# Designing a minibinder against PncC

The target is nicotinamide-nucleotide amidohydrolase PncC.

Target sequence: MTDSELMQLSEQVGQALKARGATVTTAESCTGGWVAKVITDIAGSSAWFERGFVTYSNEAKAQMIGVREETLAQHGAVSEPVVVEMAIGALKAARADYAVSISGIAGPDGGSEEKPVGTVWFAFATARGEGITRRECFSGDRDAVRRQATAYALQTLWQQFLQNT

Starting binder: SRLTMEEELDLAEFARQMQVFFRNRYREGRARGEDPSRYRRYLEATRRRFQELKERGVPAEPLEEAEAFLAEIARQ

Nothing here has been measured: every structure and every effect on binding is a computed prediction.

## The hydrophobic patch and its borders

Does replacing binder Met18 with Tyr, Tyr42 with Asp and Ile73 with Leu improve on the starting design?

Result: No, predicted binding declines sharply. Met18 originally rests against target Val84, Glu85 and Ile88, while Tyr42 hydrogen-bonds to target Glu80 and touches Pro81. Binder Ile73 has no lasting contact. The variant cannot be placed reliably, but tyrosine may crowd the patch and aspartate may repel Glu80.

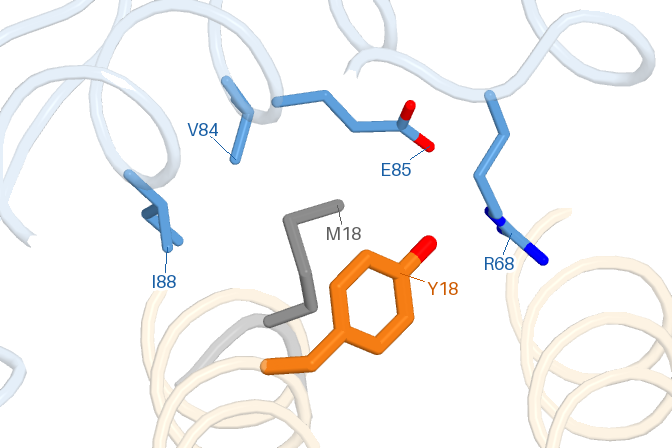
Met18 to Tyr overlaid on the earlier pose, with the old side chain gray, the new one orange, and target Val84, Glu85 and Ile88 blue. Throughout, dashed lines are the polar contacts of just the one model drawn; only those that persist from model to model count as bonds in the text.

What is the verdict on Phe14 to Lys with Ala45 to Lys?

Result: Unfavorable; modelled binding drops steeply. The binder's Phe14 ring covers target Gly66, Glu85, Ile88 and Gly89, whereas Ala45 has no regular partner. No dependable pose emerges. Glycines leave room for a flat ring to approach the backbone, a setting that probably suits charged lysine poorly.

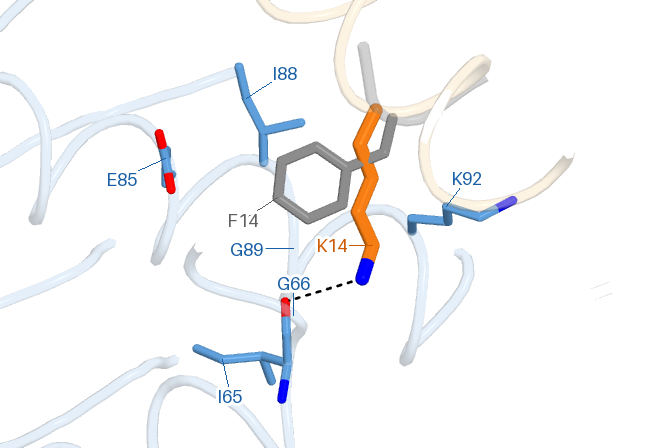
Phe14 to Lys beside target Gly66, Glu85, Ile88 and Gly89.

## The target strand and Glu80

Arg25 to Met with Arg38 to Lys: gain, loss or wash?

Result: A predicted wash, so the start remains the running best. Binder Arg25 hydrogen-bonds to the target's Gly131 backbone and touches its Ile132; methionine meets target Thr133 instead. Lys38 preserves the salt bridge to target Glu80, although Tyr42 loses its hydrogen bond there, and Phe14 reaches target Lys92. These trades may cancel.

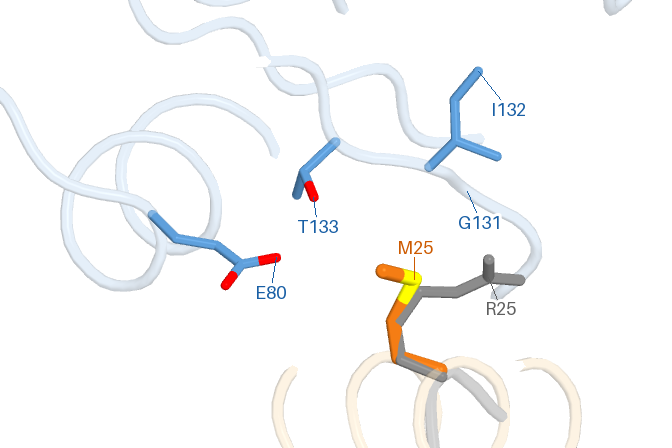
Arg25 to Met beside target Gly131, Ile132 and Thr133.

Might Arg25 to His with Ala45 to Gln bind more poorly?

Result: Yes, much poorer binding is expected, with no trustworthy pose. Histidine may not reach target Gly131, but the methionine design tolerates losing that bond, so the ring's shape or the larger residue at binder position 45 could matter more.

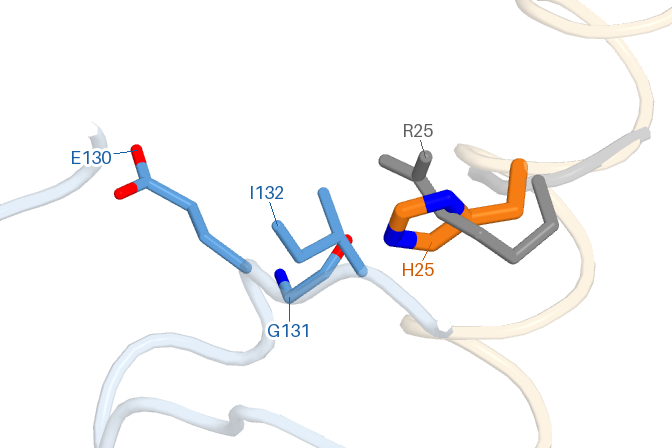
Arg25 to His overlaid on the earlier pose, near target Glu130, Gly131 and Ile132.

If built, would Val20 to Phe with Phe21 to Tyr beat the running best?

Result: Probably not; it is predicted to fall far short. Binder Val20 touches target Gly129, and Phe21 nestles among target Val84, Ile88, Ala125, Gly131, Ile132 and Thr133. The new placement is uncertain. This largely nonpolar pocket may reject a hydroxyl, or the added ring next door may not fit.

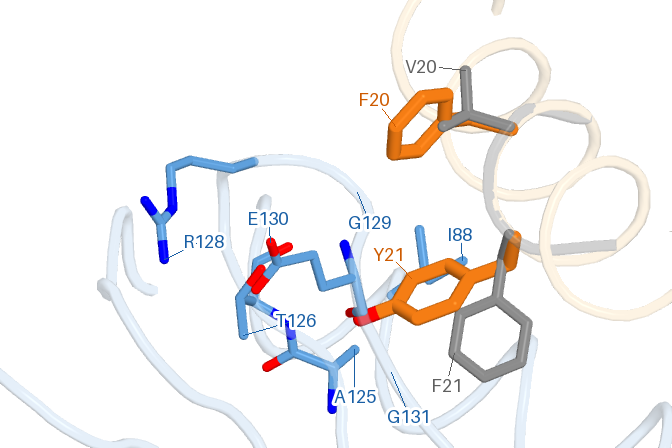
Val20 to Phe and Phe21 to Tyr overlaid on the earlier pose, near target Ile88, Ala125 and Gly129.

Does Arg38 to Asn with Ala45 to Asp enhance affinity?

Result: No, predicted affinity is greatly diminished. Neutral Asn38 gives up the salt bridge to target Glu80, and binder Met18 slips off target Val84. Asp45 gains a hydrogen bond to target His75, apparently too little to compensate.

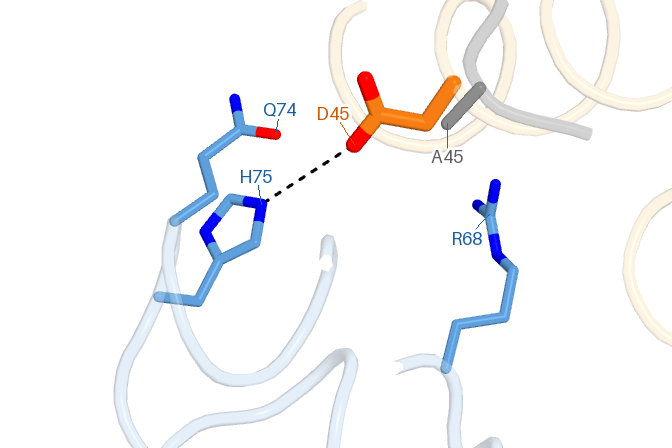
Ala45 to Asp beside target Arg68, Gln74 and His75.

## Across the binder's two contact helices

Does Phe14 to Leu with Tyr39 to Ile improve binding?

Result: No, computed binding declines heavily, leaving no settled pose. Leucine is hydrophobic but lacks the flat face that covers target Gly66 and Gly89. Isoleucine cannot reproduce Tyr39's hydrogen bond to target Glu80. Either replacement could contribute.

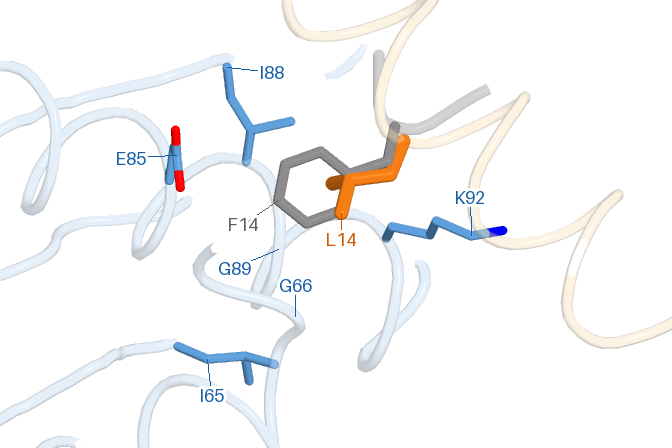
Phe14 to Leu beside target Gly66, Ile88 and Gly89.

How should we judge Ala45 to Lys with Arg48 to Tyr?

Result: Unfavorably; predicted binding falls a long way. Neither original binder residue holds a steady contact and the variant's position is unresolved, so the contacts do not explain this loss.

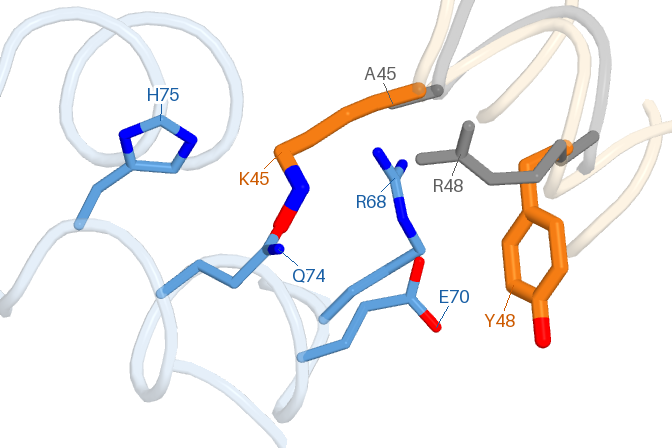
Ala45 to Lys and Arg48 to Tyr near target Arg68, Glu70 and His75.

Is combining Phe14 to Thr, Met18 to Glu and Arg38 to Lys a gain, a loss or a wash?

Result: A predicted loss. Small Thr14 only grazes target Ile88 and Lys92, and Glu18 brings negative charge beside target Glu85, both plausible costs. Lys38 keeps its salt bridge. Elsewhere, binder Val20 and Asn24 let go of target Gly129, Tyr42 loses its hydrogen bond, and Arg25 approaches the similarly charged target Arg134.

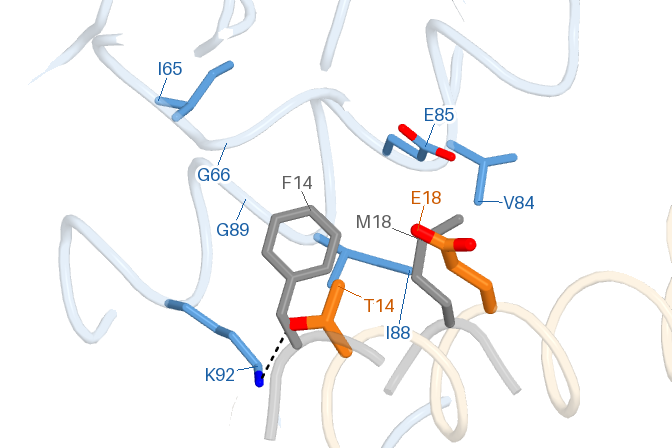
Phe14 to Thr and Met18 to Glu beside target Glu85, Ile88 and Lys92.

Should we expect weaker binding from Tyr42 to Met with Ala45 to Gln?

Result: Yes, far weaker binding is expected, without a reliable pose. Methionine lacks the hydroxyl that Tyr42 offers target Glu80. However, every design that enlarges binder Ala45 fares badly, so glutamine may share the blame.

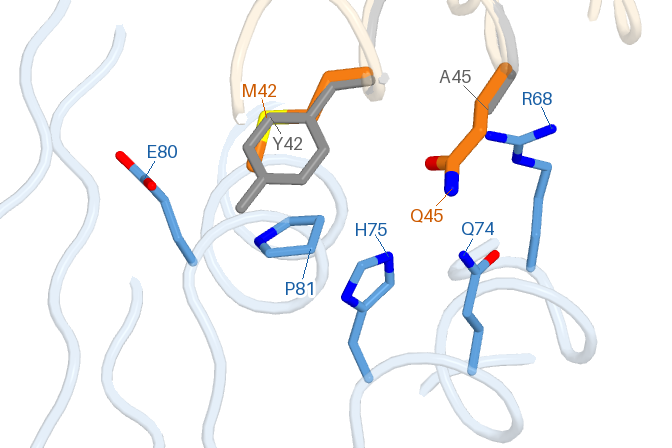
Tyr42 to Met and Ala45 to Gln overlaid on the earlier pose, near target His75, Glu80 and Pro81.

Would a binder carrying Val20 to Ala, Tyr39 to Phe and Tyr42 to Asp outdo the running best?

Result: Probably not; it trails badly in the prediction and finds no clear placement. Both tyrosine hydroxyls that bond to target Glu80 disappear, and aspartate probably adds repulsion. Alanine also offers less surface to target Gly129.

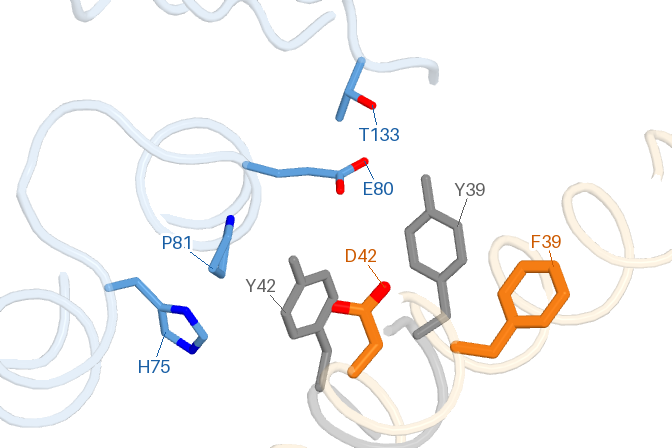
Tyr39 to Phe and Tyr42 to Asp overlaid on the earlier pose, near target Glu80 and Pro81.

Is affinity enhanced by Asp10 to Leu with Arg38 to Val?

Result: No, modelled affinity is much diminished, and the pose is doubtful. Binder Asp10 only brushes target Lys92, while Arg38 pairs with target Glu80. Losing that charge pair to short, nonpolar valine seems the likelier cause.

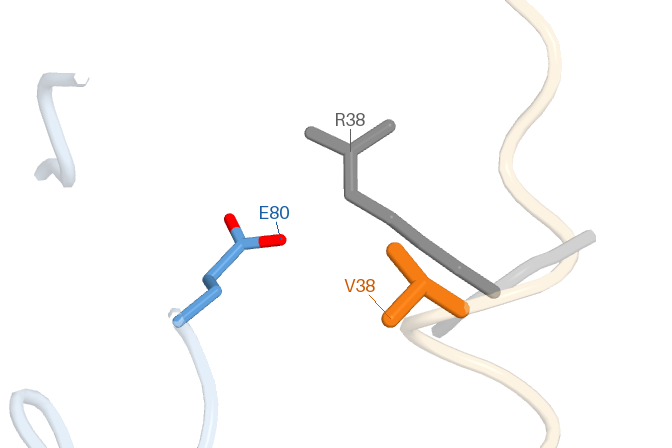
Arg38 to Val overlaid on the earlier pose, near target Glu80.

## Around target Val84

Does binding improve with Phe22 to Tyr and Pro36 to Val?

Result: Yes, predicted binding improves, and both replacements enter the running best. Tyr22 leans on target Val84 just as phenylalanine does, and binder loop position 36 has no steady contact either way. Binder Glu13 gains packing against target Lys92, while Tyr39 loses packing against target Glu80 but keeps its hydrogen bond. These shifts do not clearly explain the gain.

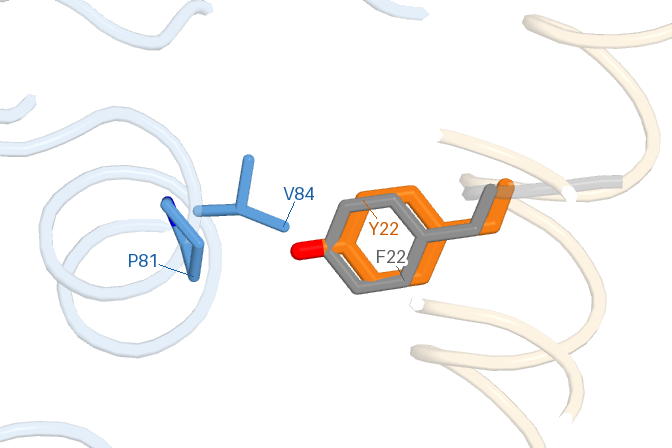
Phe22 to Tyr beside target Pro81 and Val84.

What verdict does Phe21 to Met with Tyr39 to Phe earn?

Result: Unfavorable; computed binding plunges, with no convincing pose. Flexible methionine may fill the pocket between the target's helix and strands less well than a rigid ring, and Phe39 cannot hydrogen-bond to target Glu80.

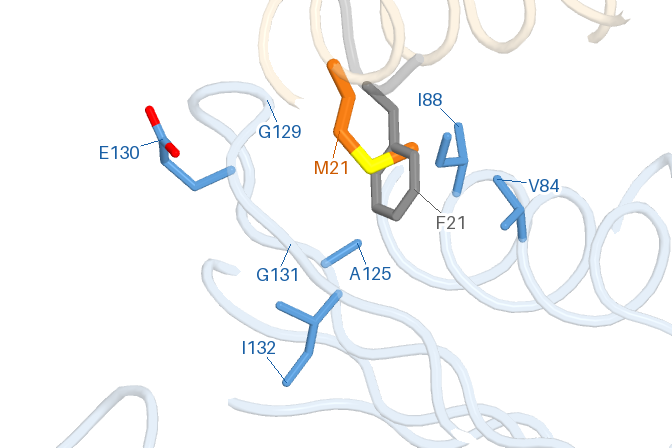
Phe21 to Met overlaid on the earlier pose, among target Val84, Ile88, Ala125 and Ile132.

Might Met18 to Tyr, Asn24 to Arg and Leu63 to Phe together weaken binding?

Result: Yes, a large drop is expected. Tyr18 retains target Val84 and Glu85 but loses Ile88. Arg24 trades a hydrogen bond to the target's Gly129 backbone for contact with its Glu130, and Phe63 stays off the interface. Binder Phe21 and Arg25 also lose target Ala125 and Gly131, respectively, suggesting that added bulk disturbs the fit along the strands.

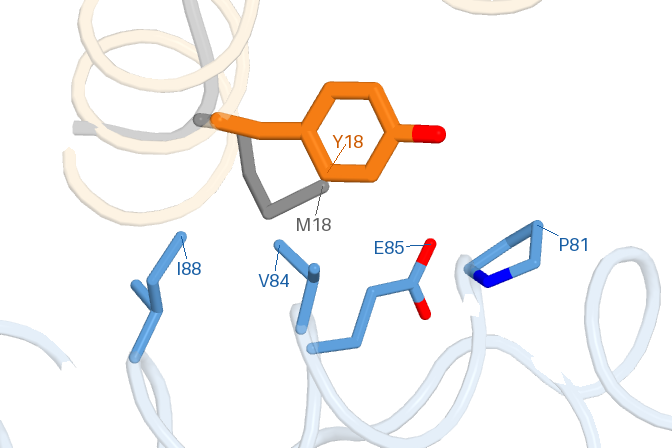
Met18 to Tyr beside target Val84, Glu85 and Ile88.

## From the central patch to target Arg68

Would Met18 to Val with Arg49 to Trp beat the running best?

Result: Most likely, yes; predicted binding rises, and both are carried forward. Compact Val18 touches only target Ile88, giving up Val84 and Glu85. Trp49 still lies against target Arg68 but removes a pairing of positive charges. Binder Gln17 and Tyr39 gain packing, while Asp10 and Arg25 lose some. Either an easier central fit or reduced repulsion could be responsible.

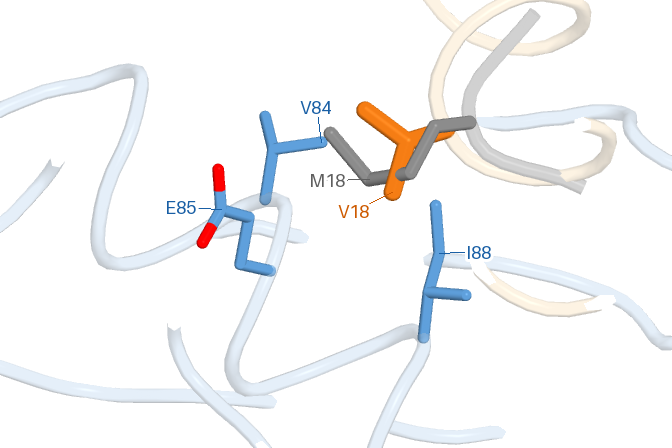
Met18 to Val beside target Val84, Glu85 and Ile88.

Do Phe21 to Asn, Arg38 to Met and Glu52 to Gly raise affinity?

Result: No, predicted affinity is severely diminished, and the binder has no secure placement. The design puts a small polar group where the pocket ring was and removes the charges that pair with target Glu80 and Arg68. Glycine may also loosen the binder's second helix.

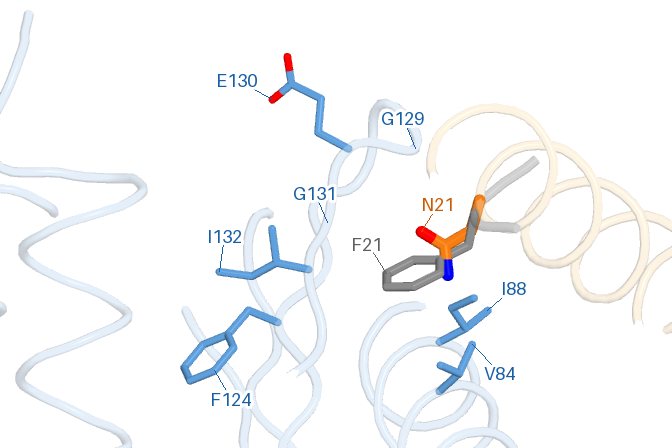
Phe21 to Asn overlaid on the earlier pose, near target Val84, Ile88 and Ile132.

Compared with the running best, does combining Glu8 to Leu, Arg38 to Lys and Trp49 to Arg improve binding?

Result: Yes, modelled binding improves, and all three are kept. Restored Arg49 still sits against the like-charged target Arg68, but now hydrogen-bonds to target Thr71 and forms a salt bridge with target Glu85, perhaps using room left by the smaller Val18. Lys38 maintains the bridge to target Glu80, and Leu8 makes no steady contact. Binder Tyr39 releases Glu80, and Gln17 leaves target Lys92. The arginine's new bonds may help, though no replacement is tested alone.

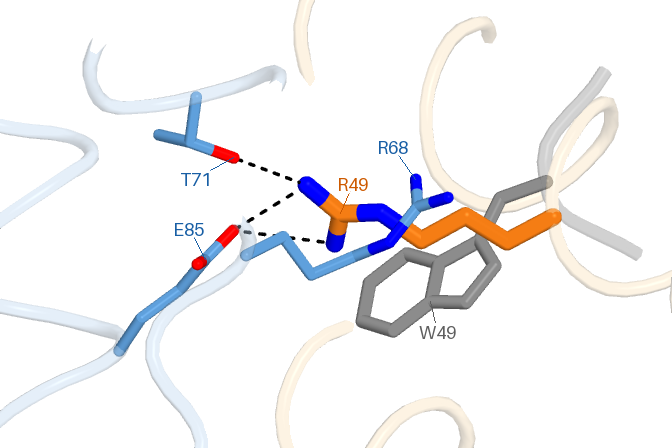
Trp49 to Arg beside target Arg68, Thr71 and Glu85.

## The whole interface

This design is the overall best, predicted to bind far better than the start. It carries Glu8 to Leu, Met18 to Val, Phe22 to Tyr, Pro36 to Val and Arg38 to Lys.

Final binder: SRLTMEELLDLAEFARQVQVFYRNRYREGRARGEDVSKYRRYLEATRRRFQELKERGVPAEPLEEAEAFLAEIARQ

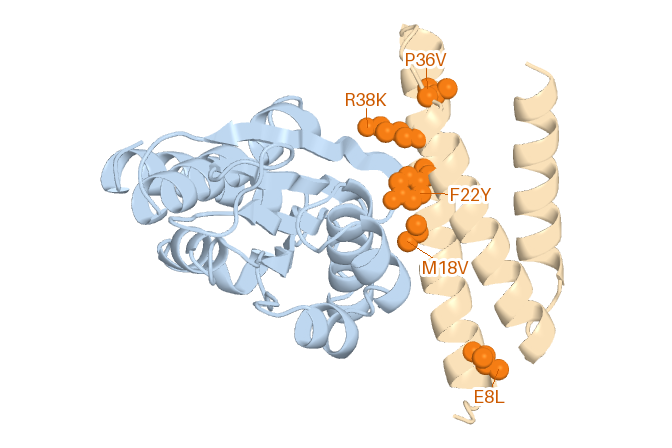
The whole complex, with the target pale blue, the binder pale orange and side chains that differ from the start as orange spheres.

Because the replacements come in groups, individual preferences are inferences. On the binder's first helix, the predictions favor phenylalanine at 14 over target Gly66 and Gly89, and at 21 in the hydrophobic pocket. They also favor a modest nonpolar residue at 18 and an aromatic ring at 22, with Asn24 and Arg25 bonding to the target's strand backbone, although methionine appears tolerable at 25.

On the second helix, they favor lysine or arginine at 38 and tyrosine at 42, both facing target Glu80; the contacts of binder Tyr39 appear dispensable. Position 49 accommodates tryptophan or arginine, the latter able to reach target Thr71 and Glu85, while binder Glu52 pairs with target Arg68.

The predictions argue against replacing binder Phe14 or Phe21, placing tyrosine or glutamate at 18, removing the positive charge at 38, replacing Tyr42, or enlarging Ala45.